# An antibody Fv against a Bacteroidales tetratricopeptide repeat protein

The target, a tetratricopeptide repeat protein from Bacteroidales: METIRQLINDNKTDEALRLLNEYIKKNASDDEAFYLRGNVYRKMGDIRQALNNYLTAMELNPDSPAQTAYNAQIKILDFYNKDMFNH

The starting Fv, with heavy chain (HC) and light chain (LC) each numbered sequentially: VH: EVQLVESGGGLVQPGGSLRLSCAASGFDFDDYSMNWVRQAPGKGLEWVSYILFGGAKIYYADSVKGRFTISRDNAKNSLYLQMNSLRAEDTAVYYCARFIRLGLLFYTKDNRDYWGQGTLVTVSS VL: DIVMTQSPLSLPVTPGEPASISCRSSQSVQLGDGLSLLDWYLQKPGQSPQLLIYLASNRASGVPDRFSGSGSGTDFTLKISRVEAEDVGVYYCMQAFKSRTFGQGTRLEIK

Backbone model:
């Protein structure tokens, strides 16, 4: 986990994602791993995957910091969608 | 197509035991939390238990704690409820249900639940 | 445990008219300042229950747009803008914040 956090901080998102995927295969109930994977997807611009990973972290642990991250991302998405996409 | 089929219900005396099964098909069973919900005759719905995706965490209603055990066998796509020390108030139709999973909301357009048809458990002398 | 209280328990409605069902929780079912973990179900006569609304206000797949949900924290409302014959059944709210608890149910009937 410390190595993964360092990779995220260094913007090595592809390597962080690969390590997180391997970790989660063996540790499918670790809410922090899903929170970190949400952060990686957010940095990569994959907002749908970021939101799903934050929601998984909250399903595993209601006290996860993913709650705040999810809410912030949804507010940003609603703001830009309303302003940038006229449907 | 998603299907859930409960079995194992029947008549049992107070203090007895039953094991319910739910056979799942049409979806990746490992990815979903699974639930047992019961409904006594003429009454409302009562949630009984769930087991999170992957089997990591298990939760029970207070009314069944210590008497019921939920489990899953992901290799067999099956959900189970072992019911011990049965009481008259446990008489109900028992449903197996796949509730919506929040962590999959943005992967699919098909955001809905699925329920079986239920199996009747009667606890009576 | 979180107690879910529905009102009314019996709701006769004339077809084509609106209906409204209230659900109140004994404590907040909201994660922080965000999601309210409150779902609505319908059980039609002789059928298994089905999800109508999740996270207070989102319609499940296949649910007609005459159904809408609102509220946050402890007070929630399900509305049907124009009741149709197929809407007959028992409506339940359910919290998913701390384990799961259903309300008592509201029986909607055509009068």

All structures and binding effects described here were predicted by computer, and none was measured.

## The loops facing the target's Glu59 and Gln67

The first variant combined HC A56R, HC L102S and LC G34S, and its predicted binding was much weaker than that of the starting design, the current lead. In CDR-H2, HC Ala56 had rested against the target's Ser29. In CDR-H3, HC Leu102 had packed on the target's Leu55 and Glu59, with a backbone hydrogen bond to the latter. LC Gly34, in CDR-L1, had only grazed the target's Asn71. The variant had no reliable pose, so a bulky arginine or lost leucine packing were only possible explanations.

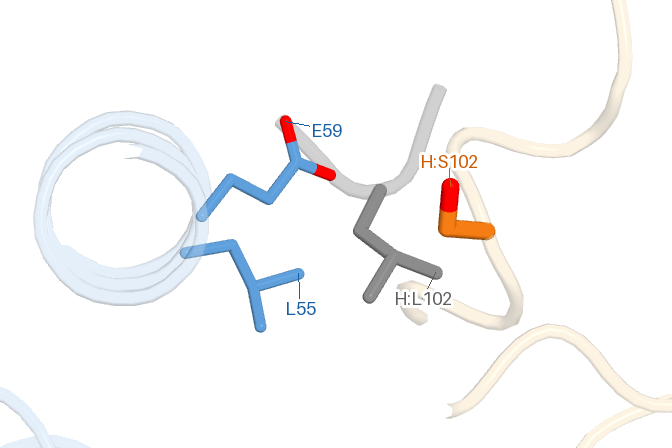
HC L102S beside the target's Leu55 and Glu59, with the old side chain in gray, the new one in orange and target residues in blue. Here and below, any dashes link polar atoms that lie close in one sampled model; the text follows the consensus of the predictions, so the two can differ.

HC R101N, alone, was far inferior by the score. HC Arg101 had reached out from CDR-H3 to form a salt bridge with the target's Glu59 and a hydrogen bond with its Thr56. Asparagine is short and neutral, and probably could not replace that pairing. The complex could no longer be modelled with confidence.

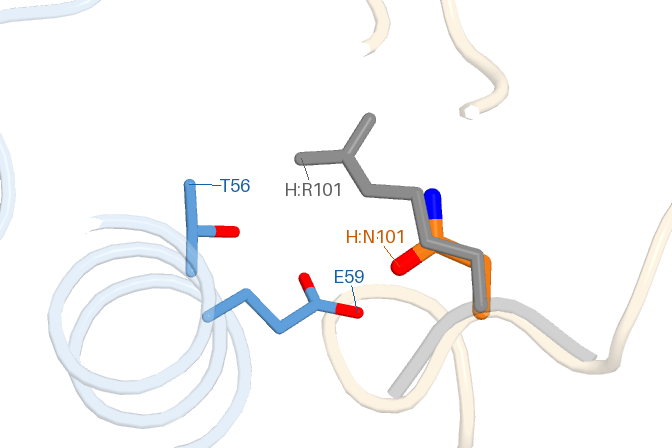
HC R101N with the target's Thr56 and Glu59, the variant laid onto the earlier design's pose.

Pairing HC L52S with LC L31F weakened predicted binding. HC Leu52 had lain against the target's Leu60, and LC Leu31 against its Met58, Pro62 and Gln67. Serine gives up nonpolar surface, while phenylalanine needs room for a rigid ring. Either could have hurt, and no dependable pose emerged to distinguish them.

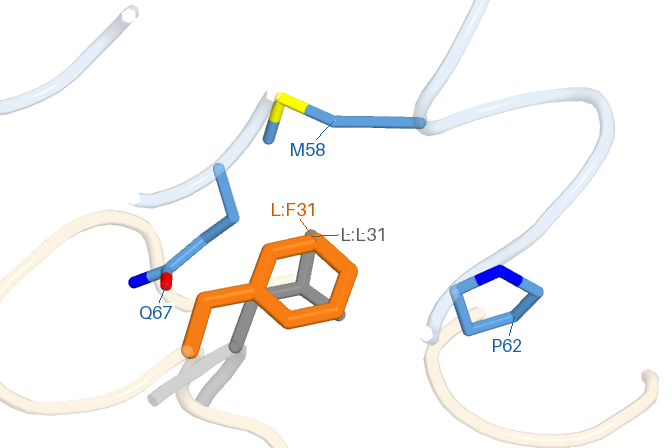
LC L31F near the target's Met58, Pro62 and Gln67.

With HC A56M and LC G32L, predicted binding was far weaker. Both enlarged a small residue: HC Ala56 beside the target's Ser29, and LC Gly32, whose backbone had hydrogen-bonded to the target's Gln67. Crowding was a plausible cause, although the variant's placement was too uncertain to show it.

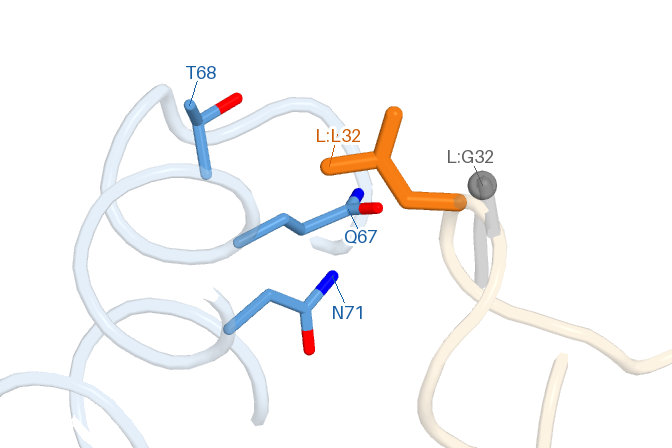
LC G32L among the target's Gln67, Thr68 and Asn71.

A variant carrying HC F53Y, R101D and Y107N came out far inferior by the score. HC Phe53 had covered the target's Thr56, Glu59 and Leu60, while HC Tyr107 had packed on its Gln49 and Asn52 and hydrogen-bonded to Gln49. No trustworthy pose remained. Replacing HC Arg101 with an acid, next to the acidic Glu59, was the obvious suspect, but the other mutations may have contributed.

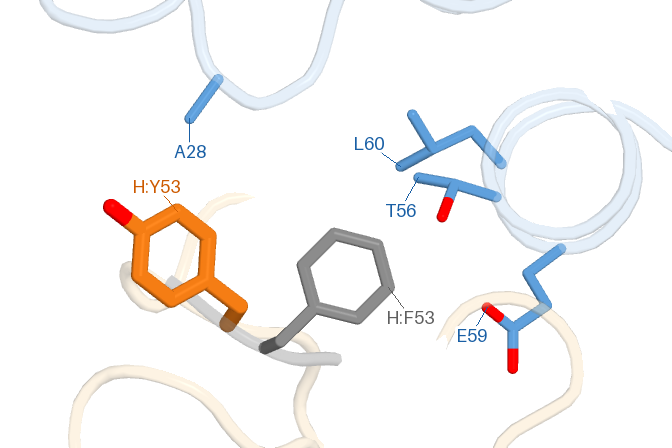
HC F53Y with the target's Ala28, Thr56, Glu59 and Leu60, the variant laid onto the earlier design's pose.

## CDR-H3 and its neighbours along the target's Arg48 to Leu60

HC Y107Q gave stronger predicted binding and became the current lead. The tyrosine's packing and its hydrogen bond to the target's Gln49 disappeared, and the glutamine merely brushed the target's Gln49 and Asn52. These contacts did not explain the gain, but the ring was evidently dispensable.

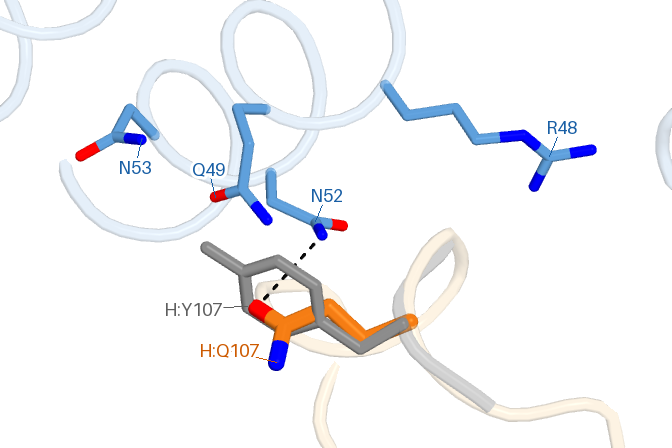
HC Y107Q next to the target's Arg48, Gln49, Asn52 and Asn53.

HC L52F together with HC L104Y was inferior by the score. In the current lead, HC Leu52 hardly reached the target's Glu59 and Leu60, whereas phenylalanine packed on both. However, HC Phe53 lost its packing on Glu59, and HC Leu102 its packing on the target's Leu55. HC position 104 only skimmed the target's Asn52 with either side chain. The new contacts may have come at the expense of more useful ones.

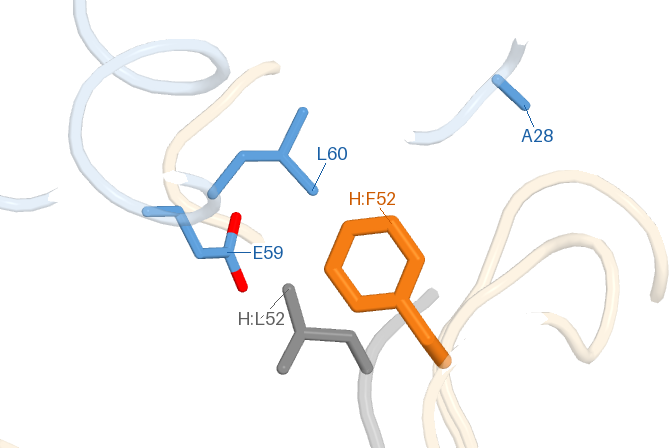
HC L52F with the target's Ala28, Glu59 and Leu60.

Predicted binding was weaker for the single mutation HC R101K. Lysine kept the positive charge but made no lasting contact with the target, giving up both Thr56 and Glu59. HC Phe53 and HC Leu102 also lost their hold on Glu59. Charge alone seemed insufficient: arginine's longer reach and flat guanidinium group, which can donate several hydrogen bonds, probably helped organise this patch.

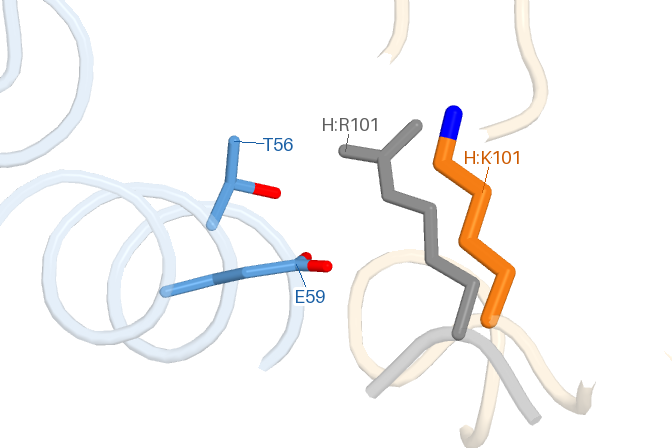
HC R101K facing the target's Thr56 and Glu59.

The combination of HC F106Y and LC D33I was superior by the score and took over as the current lead. HC Phe106 had packed on the target's Arg48, Leu51, Asn52, Leu55, Met84 and Phe85. Tyrosine gave up Met84, Phe85 and a backbone hydrogen bond to Arg48, but kept the rest and added packing and a hydrogen bond with the target's Tyr70.

LC Asp33 had hydrogen-bonded to the target's Asn71. Isoleucine bonded to it through the backbone and packed on Asn71, Ile74 and Lys75, a surface offering hydrocarbon that an aspartate is poorly suited to cover. Nearby, HC Leu105 and LC Leu35 gained packing on the target's Leu55, and the backbone bond to its Gln67 passed from LC Gly32 to LC Leu31. Both mutations made chemical sense, but their contributions could not be separated.

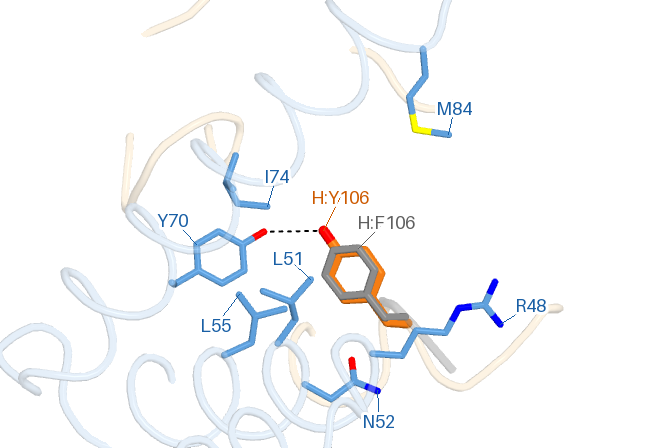
HC F106Y amid the target's Arg48, Leu51, Asn52, Leu55, Tyr70, Ile74 and Met84.

For HC F53V with HC R101H, predicted binding was much weaker. Valine left the target's Thr56, Glu59 and Leu60 and scarcely reached its Ala28. Histidine, shorter than arginine and mostly neutral, made only glancing contact with Glu59. The backbone hydrogen bonds from HC Leu102 and Gly103 to Glu59 vanished too, suggesting that the grip around this glutamate had failed as a whole.

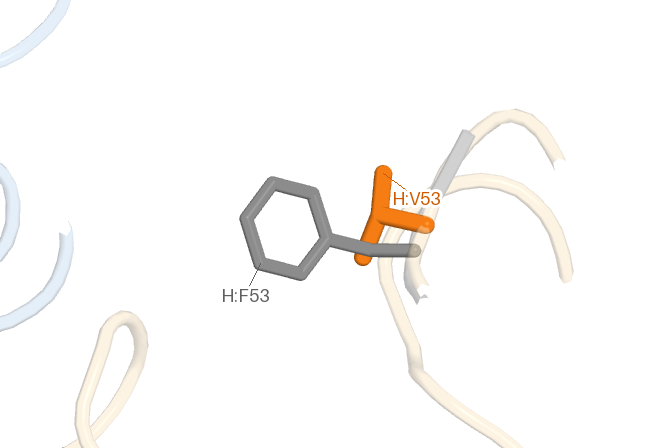
HC F53V, with the old binder laid onto the new pose and no target residue near enough to draw.

HC R101Q, HC L102Y and LC L35N made a variant far inferior by the score. Neutral glutamine could not reproduce the salt bridge to the target's Glu59. Tyrosine put a large ring where HC Leu102 had met the target's Leu55 and Glu59, and asparagine put a polar group where LC Leu35 had covered its Leu55 and Tyr70. Without a credible pose the blame stayed unassigned, though the result matched the earlier arginine replacements.

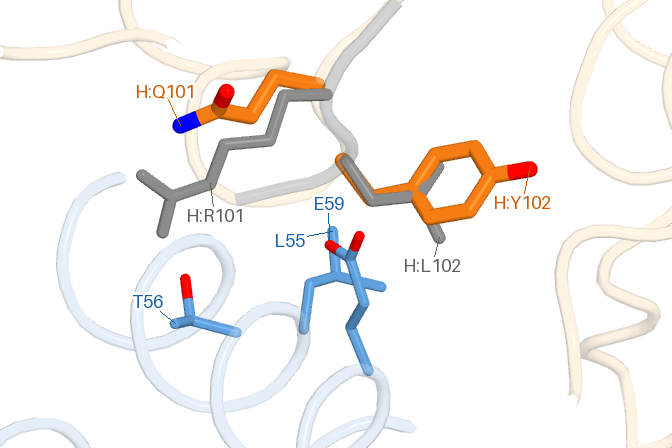
HC L102Y and R101Q with the target's Leu55, Thr56 and Glu59.

## The contacts around the target's Asn52, Leu55 and Asn71

Predicted binding became far weaker with HC L105I and HC Y106D. The pose shifted, and isoleucine kept neither HC Leu105's backbone hydrogen bond to the target's Asn52 nor its packing on Leu55. Aspartate formed a salt bridge with the target's Arg48 and hydrogen bonds with Arg48 and Asn52, but lost the tyrosine's broad packing, which had extended to Leu51, Leu55 and Tyr70. The new charge pair apparently could not compensate for so much lost nonpolar contact.

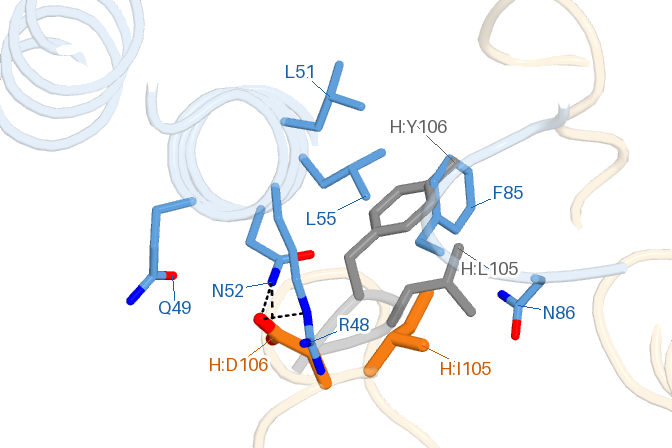
HC Y106D and L105I with the target's Arg48, Gln49, Leu51, Asn52, Leu55, Phe85 and Asn86.

HC F53V returned alongside LC I33L, and this variant was inferior by the score. Valine again failed to hold the surface that HC Phe53 had covered, even with HC Arg101 present. LC Leu33 retained the contacts with the target's Asn71 and Lys75 but missed Ile74. Either loss of packing could have accounted for the result.

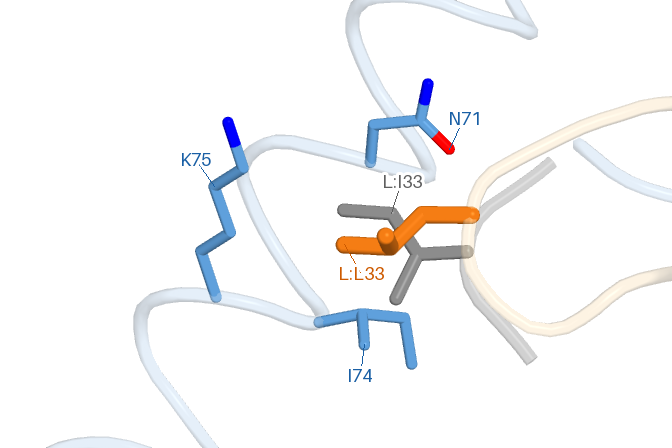
LC I33L beside the target's Asn71, Ile74 and Lys75.

Weaker predicted binding followed HC A56P, K57M and L105I. Proline, like alanine in the current lead, was only marginally in touch with the target's Ser29. Methionine could not make HC Lys57's hydrogen bond to the backbone of the target's Leu60. HC Ile105 packed on the target's Leu55 but again lacked the backbone bond to Asn52, perhaps because branching close to the backbone altered the loop. LC Ile33 also slipped off the target's Ile74.

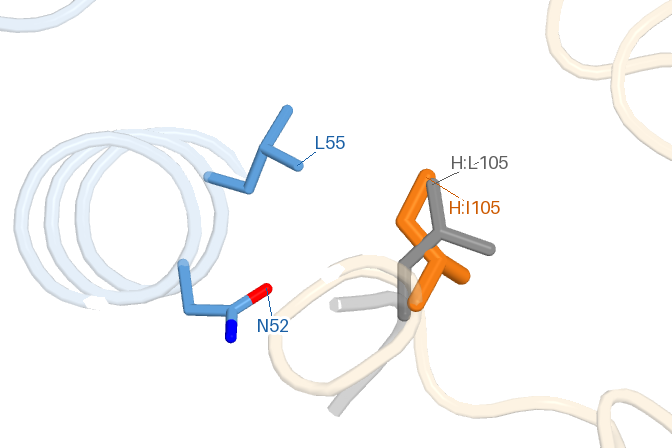
HC L105I with the target's Asn52 and Leu55.

HC Q107T, LC G32A and LC G34S together strengthened predicted binding, making this variant the current lead. Where glutamine had been at the fringe of contact, HC Thr107 packed on the target's Arg48 and hydrogen-bonded to its Asn52, as suits a compact side chain with both a methyl and a hydroxyl. LC Ala32 added packing on the target's Tyr70, so a methyl seemed to fit where leucine may have been too large. LC Ser34, like the glycine, made no persistent target contact. The combined gain came despite lost packing between HC Tyr106 and Asn52, and between LC Leu35 and the target's Leu55.

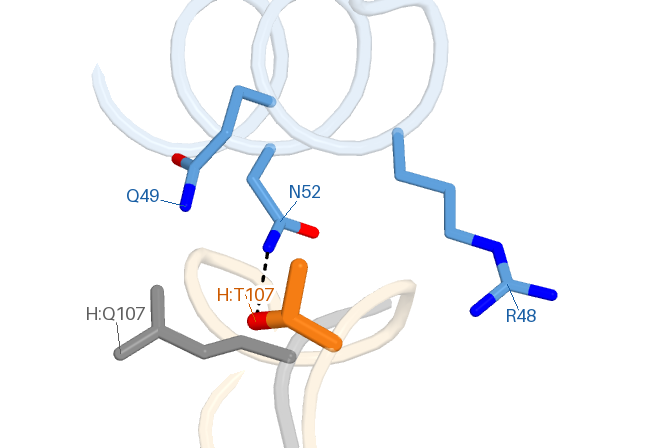
HC Q107T near the target's Arg48, Gln49 and Asn52.

HC L102Q with HC L104Y proved inferior by the score. Glutamine kept the leucine's packing on the target's Glu59 and added a backbone hydrogen bond, while HC position 104 remained on the edge of the target's Asn52. HC Tyr106 regained packing on Asn52 and LC Leu35 on the target's Leu55, but HC Thr107 lost its hydrogen bond to Asn52. These mixed changes offered no clear explanation.

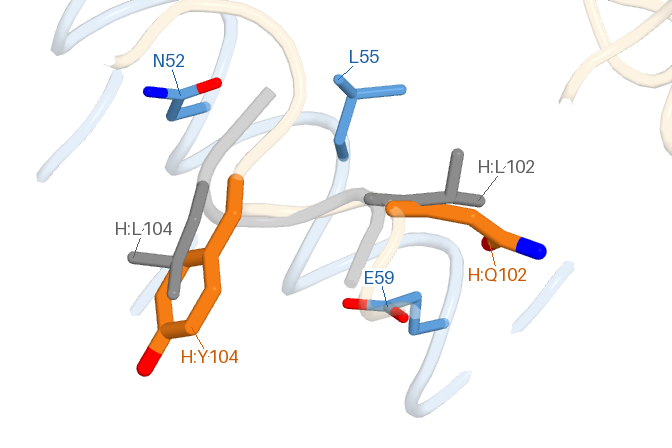
HC L102Q and L104Y with the target's Asn52, Leu55 and Glu59.

## What this target wants from a binder

The best design overall carried HC F106Y and Y107T with LC G32A, D33I and G34S. Its interface was modelled with confidence, and its predicted binding was far stronger than at the start.

The final sequence: VH: EVQLVESGGGLVQPGGSLRLSCAASGFDFDDYSMNWVRQAPGKGLEWVSYILFGGAKIYYADSVKGRFTISRDNAKNSLYLQMNSLRAEDTAVYYCARFIRLGLLYTTKDNRDYWGQGTLVTVSS VL: DIVMTQSPLSLPVTPGEPASISCRSSQSVQLAISLSLLDWYLQKPGQSPQLLIYLASNRASGVPDRFSGSGSGTDFTLKISRVEAEDVGVYYCMQAFKSRTFGQGTRLEIK

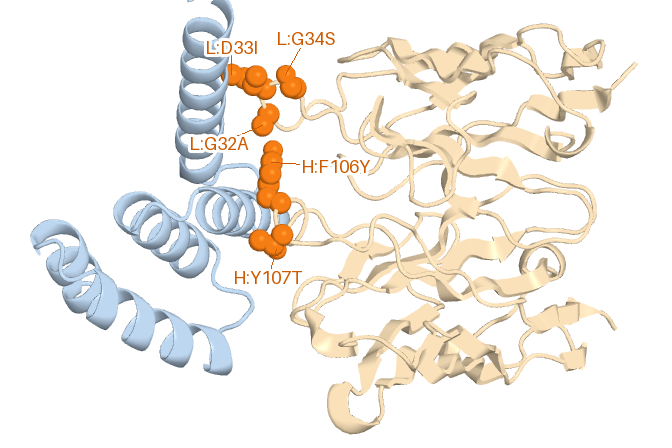
The whole final complex, with the target in pale blue, the binder in pale orange and side chains that differ from the start as orange spheres.

The predictions most clearly favored arginine at HC 101, pairing with the target's Glu59 and Thr56, with HC Phe53 and Leu102 packed alongside. Around the target's Arg48, Leu51, Asn52, Leu55 and Tyr70, they favored leucine at HC 105, an aromatic ring at HC 106 and a compact polar residue at HC 107. In CDR-L1, they favored nonpolar side chains: LC Leu31 on the target's Met58, Ala32 and Leu35 on its Tyr70, and Ile33 across its Asn71, Ile74 and Lys75.

The main thing to avoid was replacing HC Arg101, even with lysine. Shrinking HC Phe53, exchanging the HC 106 ring for a charge, adding bulk at HC 56, HC 104 or LC 32 beyond alanine, and putting isoleucine at HC 105 also accompanied weaker predicted binding, though only in combination with other mutations.